Shaping a minibinder against a thioesterase superfamily protein

The surface covered by this binder comprises a beta strand, a neighboring helix and nearby loops of a thioesterase superfamily protein from Pseudomonadota. The binder, 66 residues long, began with a strand laid alongside the target's strand and two helices resting nearby. All structures and outcomes here were computed, and none was measured experimentally.

Target sequence: MNPPPTLPWDVAAPFTQKVVVEPQHLDHFQHTNNVVYLSWLEQVAWGHSQRLGLGFADYERLGTGCVARRHELDYLAATFAGDTLWLATWIAETDAKFTMWRAYQVIRESDRKTVLRGRTQWVCVDMKSGRPRRMPPEFVSAYQPVTASAG

Starting binder: FSRRRIVIEADFDTRILEITGYDLDAPDVEESAESFEAPFPSVQALSSFEPHEEVHRRLQAWRAAQ

Each round applied one or more swaps to the running best, which at first was the starting binder.

Round 1 tried R3Q/R5E, which was predicted to strongly disfavor complex formation relative to the running best. The binder's loop residue R3 had rested against target L76, and its strand residue R5 had formed a salt bridge with target D74. The variant could not be placed reliably. A glutamate facing an aspartate may have caused repulsion, although the two swaps were not tested separately.

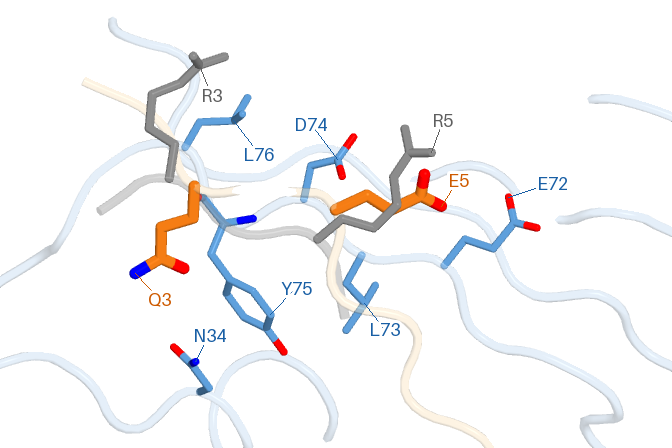
R3Q/R5E is shown near target N34 and E72 through L76, with old side chains gray, new ones orange and target residues blue. These views use one predicted model apiece and draw its polar contacts as dashes; the discussion ignores those that don't recur across predictions.

In round 2 the binder was altered by L24F, and its predicted grip stayed about as it was. The loop leucine had touched target D74, and the larger phenylalanine also reached L76. The pose shifted, however, and packing was lost between binder E9 and target R70 and between binder V43 and target M127. The gain and losses may have canceled, and L24 was retained.

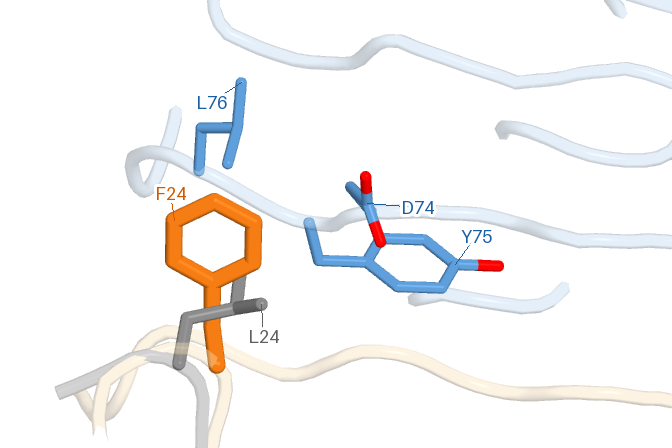
L24F is shown beside target D74, Y75 and L76.

Round 3 brought I6R/F49G, and the computed verdict was a severely impaired binder. On the binder's strand, I6 had shared a backbone hydrogen bond with target L73 and leaned on Y75, while F49 in its second helix had only grazed target A68. No dependable pose emerged afterward. Arginine adds charge at a nonpolar contact and glycine tends to destabilize helices, so either swap could have been responsible.

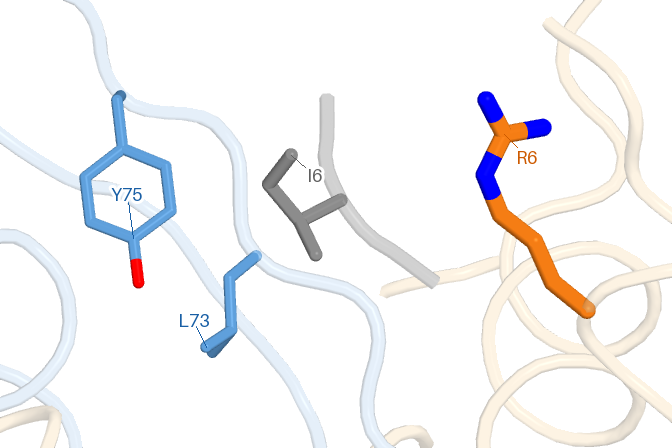
I6R is shown near target L73 and Y75, with the variant overlaid on the earlier pose.

The F1T variant of round 4 seemed, in the prediction, to bind about as strongly as the running best. The phenylalanine in the binder's opening loop had lain across target Y75, L76, A77 and A78. The small, polar threonine found no lasting partner, and binder P41 lost touch with target V67. The ring's broad contact apparently brought little net benefit, but the swap was not kept.

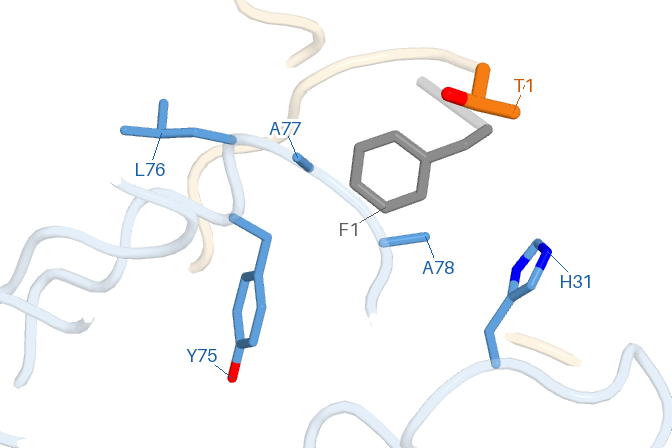
F1T is shown with target H31, Y75, L76, A77 and A78.

Round 5 introduced V7I, and modelled binding was essentially unchanged. Both side chains lay against target R70 from the binder's strand. Both are also beta-branched and well suited to strands, and the extra carbon found no new partner. V7 stayed.

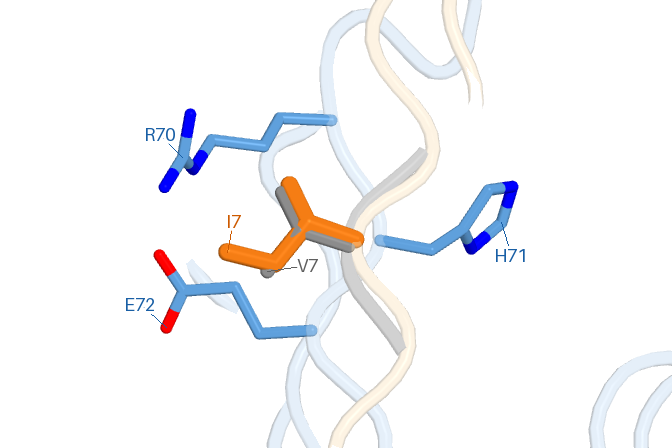
V7I is shown opposite target R70, H71 and E72.

Round 6 tried F1M, which was predicted to strongly favor complex formation relative to the running best. Methionine left the target's Y75 to A78 stretch and settled against its loop residue H31. The pose shifted as well: binder V7 gained target E72, binder V43 exchanged target M127 for V67 and G130, and binder P41 left target V67. Since removing the ring with threonine had not helped, the benefit probably came from the flexible methionine reaching H31, from the new pose, or from both. This variant became the running best.

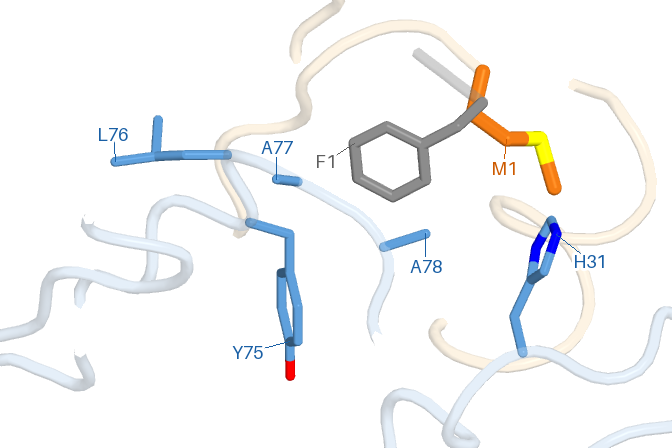
F1M is shown among target H31, Y75, L76, A77 and A78.

In round 7 the binder was altered by M1H, and its predicted grip loosened greatly. Histidine held neither target H31 nor any other steady partner. The pose moved, removing the packing of binder V7 on target E72 and of binder A10 on target R69, along with a hydrogen bond from binder Q44 to the backbone of target K128. A stiffer, polar ring apparently could not stand in for a pliable nonpolar chain, and M1 remained.

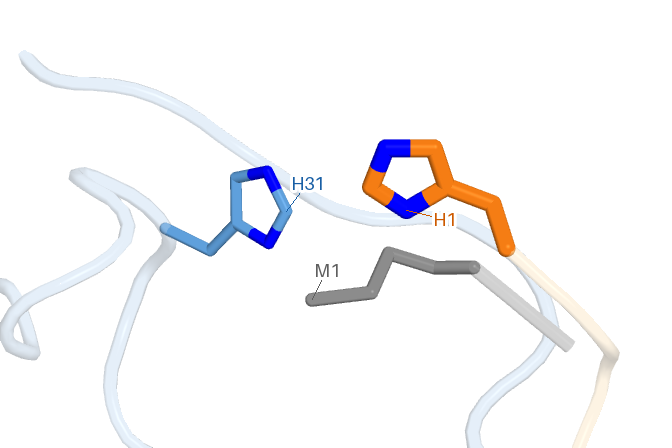
M1H is shown with target H31.

Round 8 brought V43H, and the computed verdict was an impaired binder. Valine in the first helix had nestled against target V67 and G130, which histidine only brushed. Binder E9, A10 and F12 also lost packing against target R70, R69 and V123, respectively. This spot seems to suit a compact nonpolar side chain, and V43 was kept.

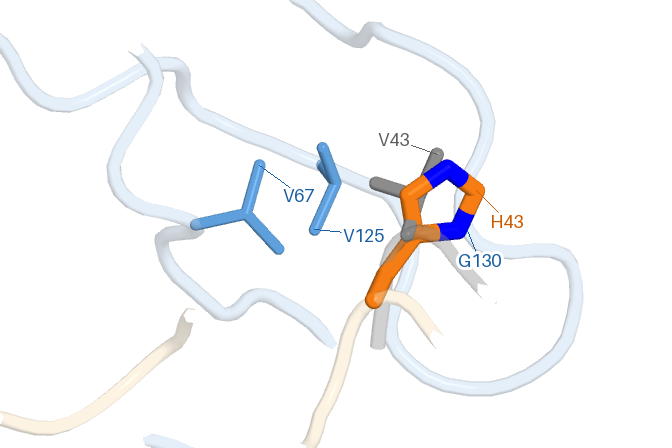
V43H is shown near target V67, V125 and G130.

The I8A/A64R variant of round 9 was predicted to bind far less strongly than the running best. Binder I8 had met target H71 through both a backbone hydrogen bond and packing, while binder A64, late in the second helix, had touched target F29. The variant had no trustworthy placement. Alanine may have left the strand underpacked, or arginine may have crowded the helix end, and the paired swap could not distinguish these.

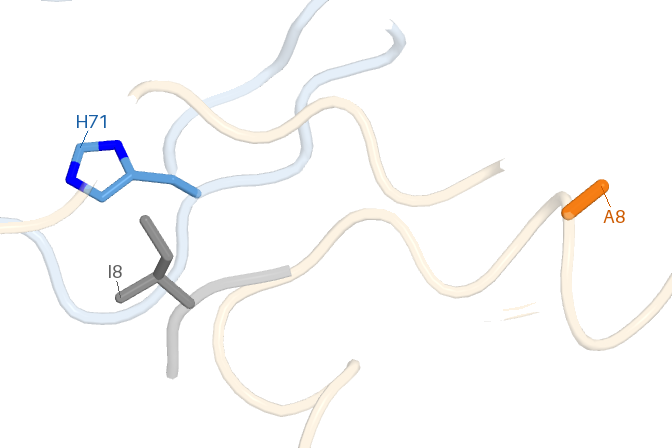
I8A is shown beside target H71, with the variant superimposed on the earlier pose.

Round 10 introduced R63I, and modelled binding was about the same. From the second helix, arginine had formed a salt bridge with target D27, touched H31 and hydrogen bonded to N34. Isoleucine kept none of these, and binder L59 lost target N34, V35 and L38. Earlier in the helix, however, binder H52 gained target H71 and binder E53 gained target V35 and L38, which may have compensated. R63 stayed.

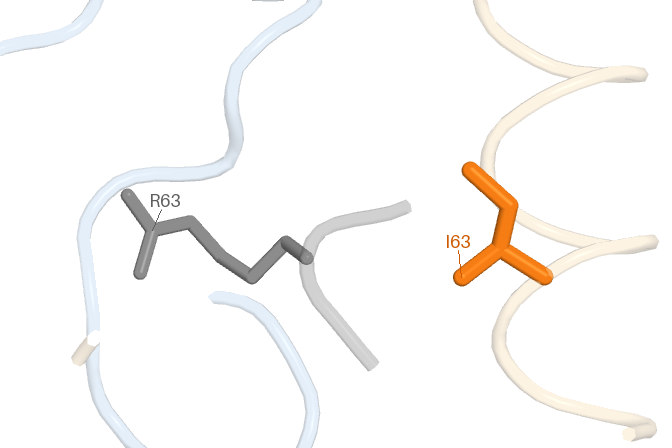
R63I is shown with the old binder laid onto the new pose and no target residue near enough to draw.

Round 11 tried I8V/A64P, which was predicted to leave complex formation about where the running best had it. Valine preserved the backbone hydrogen bond and packing with target H71, while proline gave up the contact with target F29. That contact therefore looked dispensable, suggesting that round 9 had suffered from the small alanine, the added arginine or both. Neither swap was carried forward.

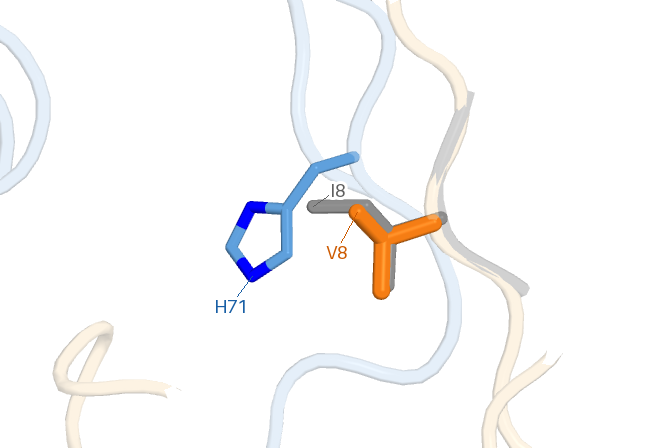
I8V is shown next to target H71.

In round 12 the binder was altered by E9A/L24I, and its predicted grip held roughly steady. On the strand, alanine gave up the glutamate's salt bridges with target R69 and R70. In the loop, isoleucine touched target D74 as leucine had, while elsewhere binder L59 lost a hydrogen bond to target N34. The salt bridges may have been worth little, as is common when water competes for the charges. The running best stood.

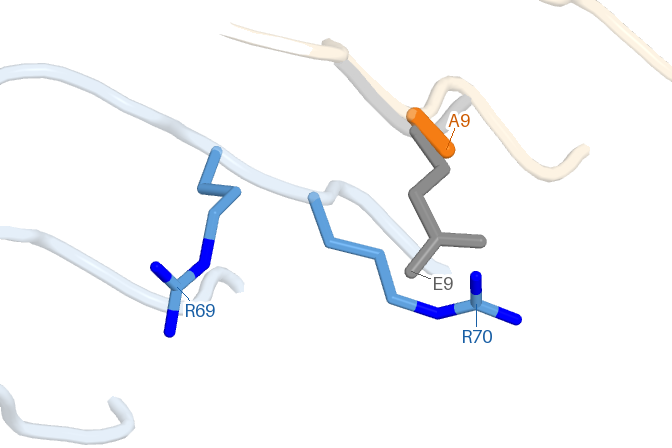
E9A is shown facing target R69 and R70.

Round 13 brought L46I, and the computed verdict was a weaker binder. Leucine in the first helix had pressed against target V67 and shared a backbone hydrogen bond with A68, but isoleucine scarcely reached either. Binder V43 and Q44 also lost target G130, and binder L59 lost its bond to target N34. Isoleucine branches closer to the backbone, which may have prevented a close approach despite its equal size. L46 was retained.

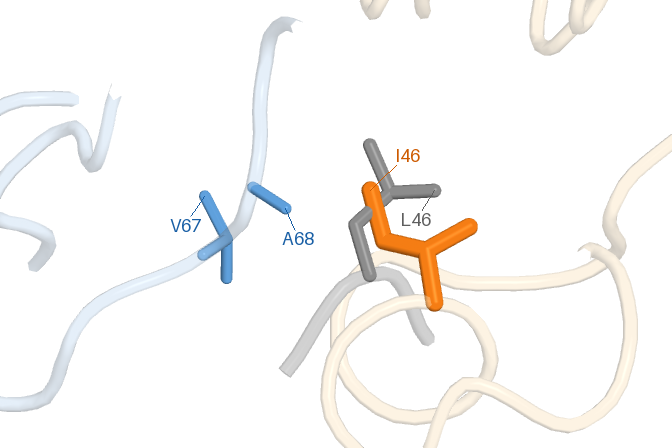
L46I is shown beside target V67 and A68.

The Q44R/H56F variant of round 14 was predicted to bind more strongly than the running best. In the first helix, glutamine had bonded to the backbone of target K128 and touched G130, whereas arginine bonded to the backbone of M127 and packed against that residue. In the second helix, histidine had touched only target V35, whereas phenylalanine also covered N34 and Y75. Binder F49 and H52 gained contacts with target A68, and H52 also with target H71, although binder V7 and L59 lost some of theirs. A larger nonpolar ring plausibly suited that patch, but neither swap was isolated. Both joined M1 in the new running best.

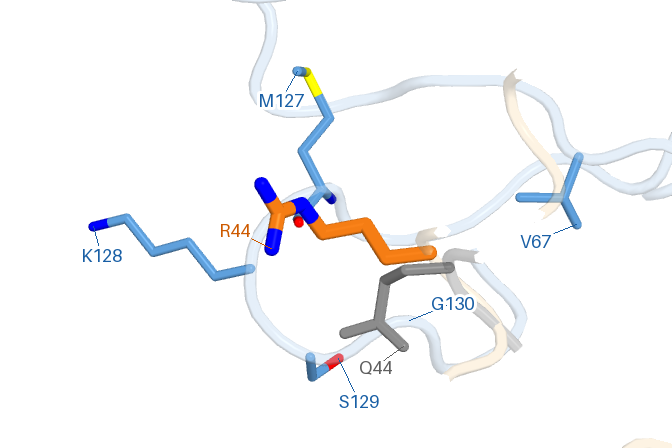
Q44R is shown with target V67, M127, K128, S129 and G130.

Round 15 introduced E9S, and modelled binding was effectively unchanged. The short, neutral serine only skimmed target R69 and R70, where glutamate had made salt bridges. As a single swap, it strengthened the inference from round 12 that this strand position did not need a negative charge. E9 nevertheless stayed.

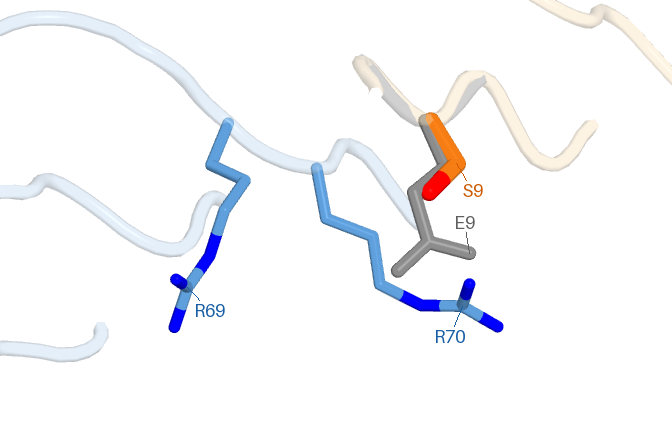
E9S is shown opposite target R69 and R70.

Round 16 tried F49W, which was predicted to sharply disfavor complex formation relative to the running best. By now binder F49 sat between L38, L41 and E42 of the target's helix and A68, H71 and W122 of its strands. Tryptophan added a hydrogen bond to the backbone of target L38 but lost L41, A68 and W122. Binder H52 and E53 also lost hydrogen bonds to the backbones of target A68 and S39, respectively. The larger ring probably could not seat properly in this pocket, and even separating the like charges of binder E53 and target E42 did not compensate. F49 was kept.

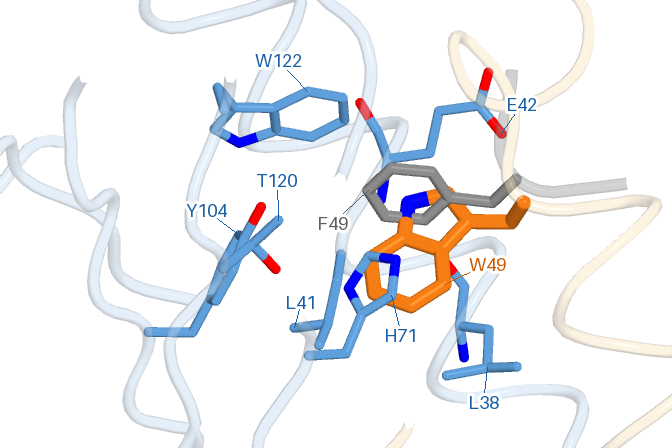
F49W is shown among target L38, L41, E42, H71, Y104, T120 and W122.

In round 17 the binder was altered by R44M, and its predicted grip remained much the same. Methionine lost the hydrogen bond to the backbone of target M127 but lay against V125, M127 and G130, while binder L24 lost target D74. Nonpolar packing may have replaced the polar bond, so the arginine's charge seemed unnecessary. The swap was not adopted.

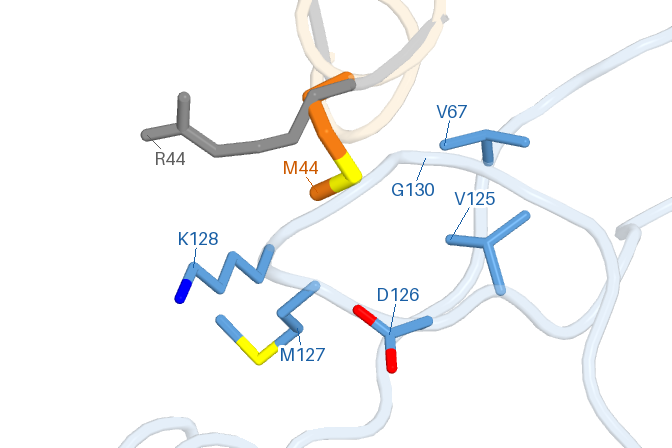
R44M is shown with target V67, V125, D126, M127, K128 and G130.

The best design overall came from round 14 and carried F1M/Q44R/H56F. It was predicted to bind far better than the starting binder, with a confidently modelled interface.

Final binder: MSRRRIVIEADFDTRILEITGYDLDAPDVEESAESFEAPFPSVRALSSFEPHEEVFRRLQAWRAAQ

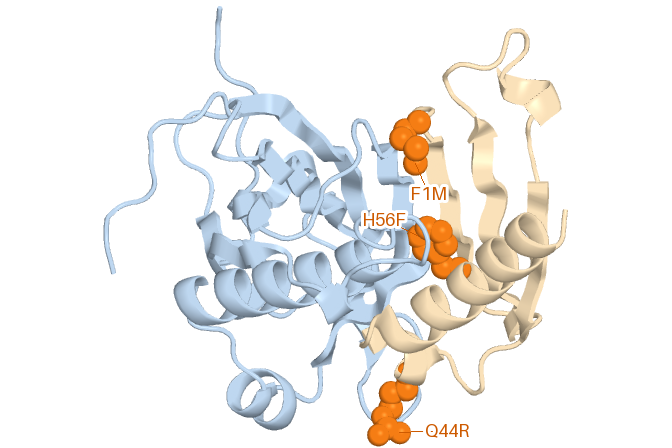
The final complex is shown with the target pale blue, the binder pale orange and the side chains of F1M/Q44R/H56F as orange spheres.

The predictions favor a binder whose strand pairs, through the backbones of positions 4, 6, 8 and 10, with target Y75, L73, H71 and R69. Around that strand they favor well-fitted nonpolar side chains: methionine at 1 against target H31, valine at 43 and leucine at 46 against target V67, and phenylalanine at 49 between the target's helix and strands. Phenylalanine at 56, against target V35 and Y75, was favored in company with arginine or methionine at 44. Positions 7 and 8 accepted valine or isoleucine, and the salt bridges from 9 and 63 appeared optional.

The predictions argue against histidine at 1 or 43, isoleucine at 46 and tryptophan at 49. They also suggest keeping the binder's R3, R5 and I6 and avoiding alanine at 8 and arginine at 64, although that evidence came only from paired swaps.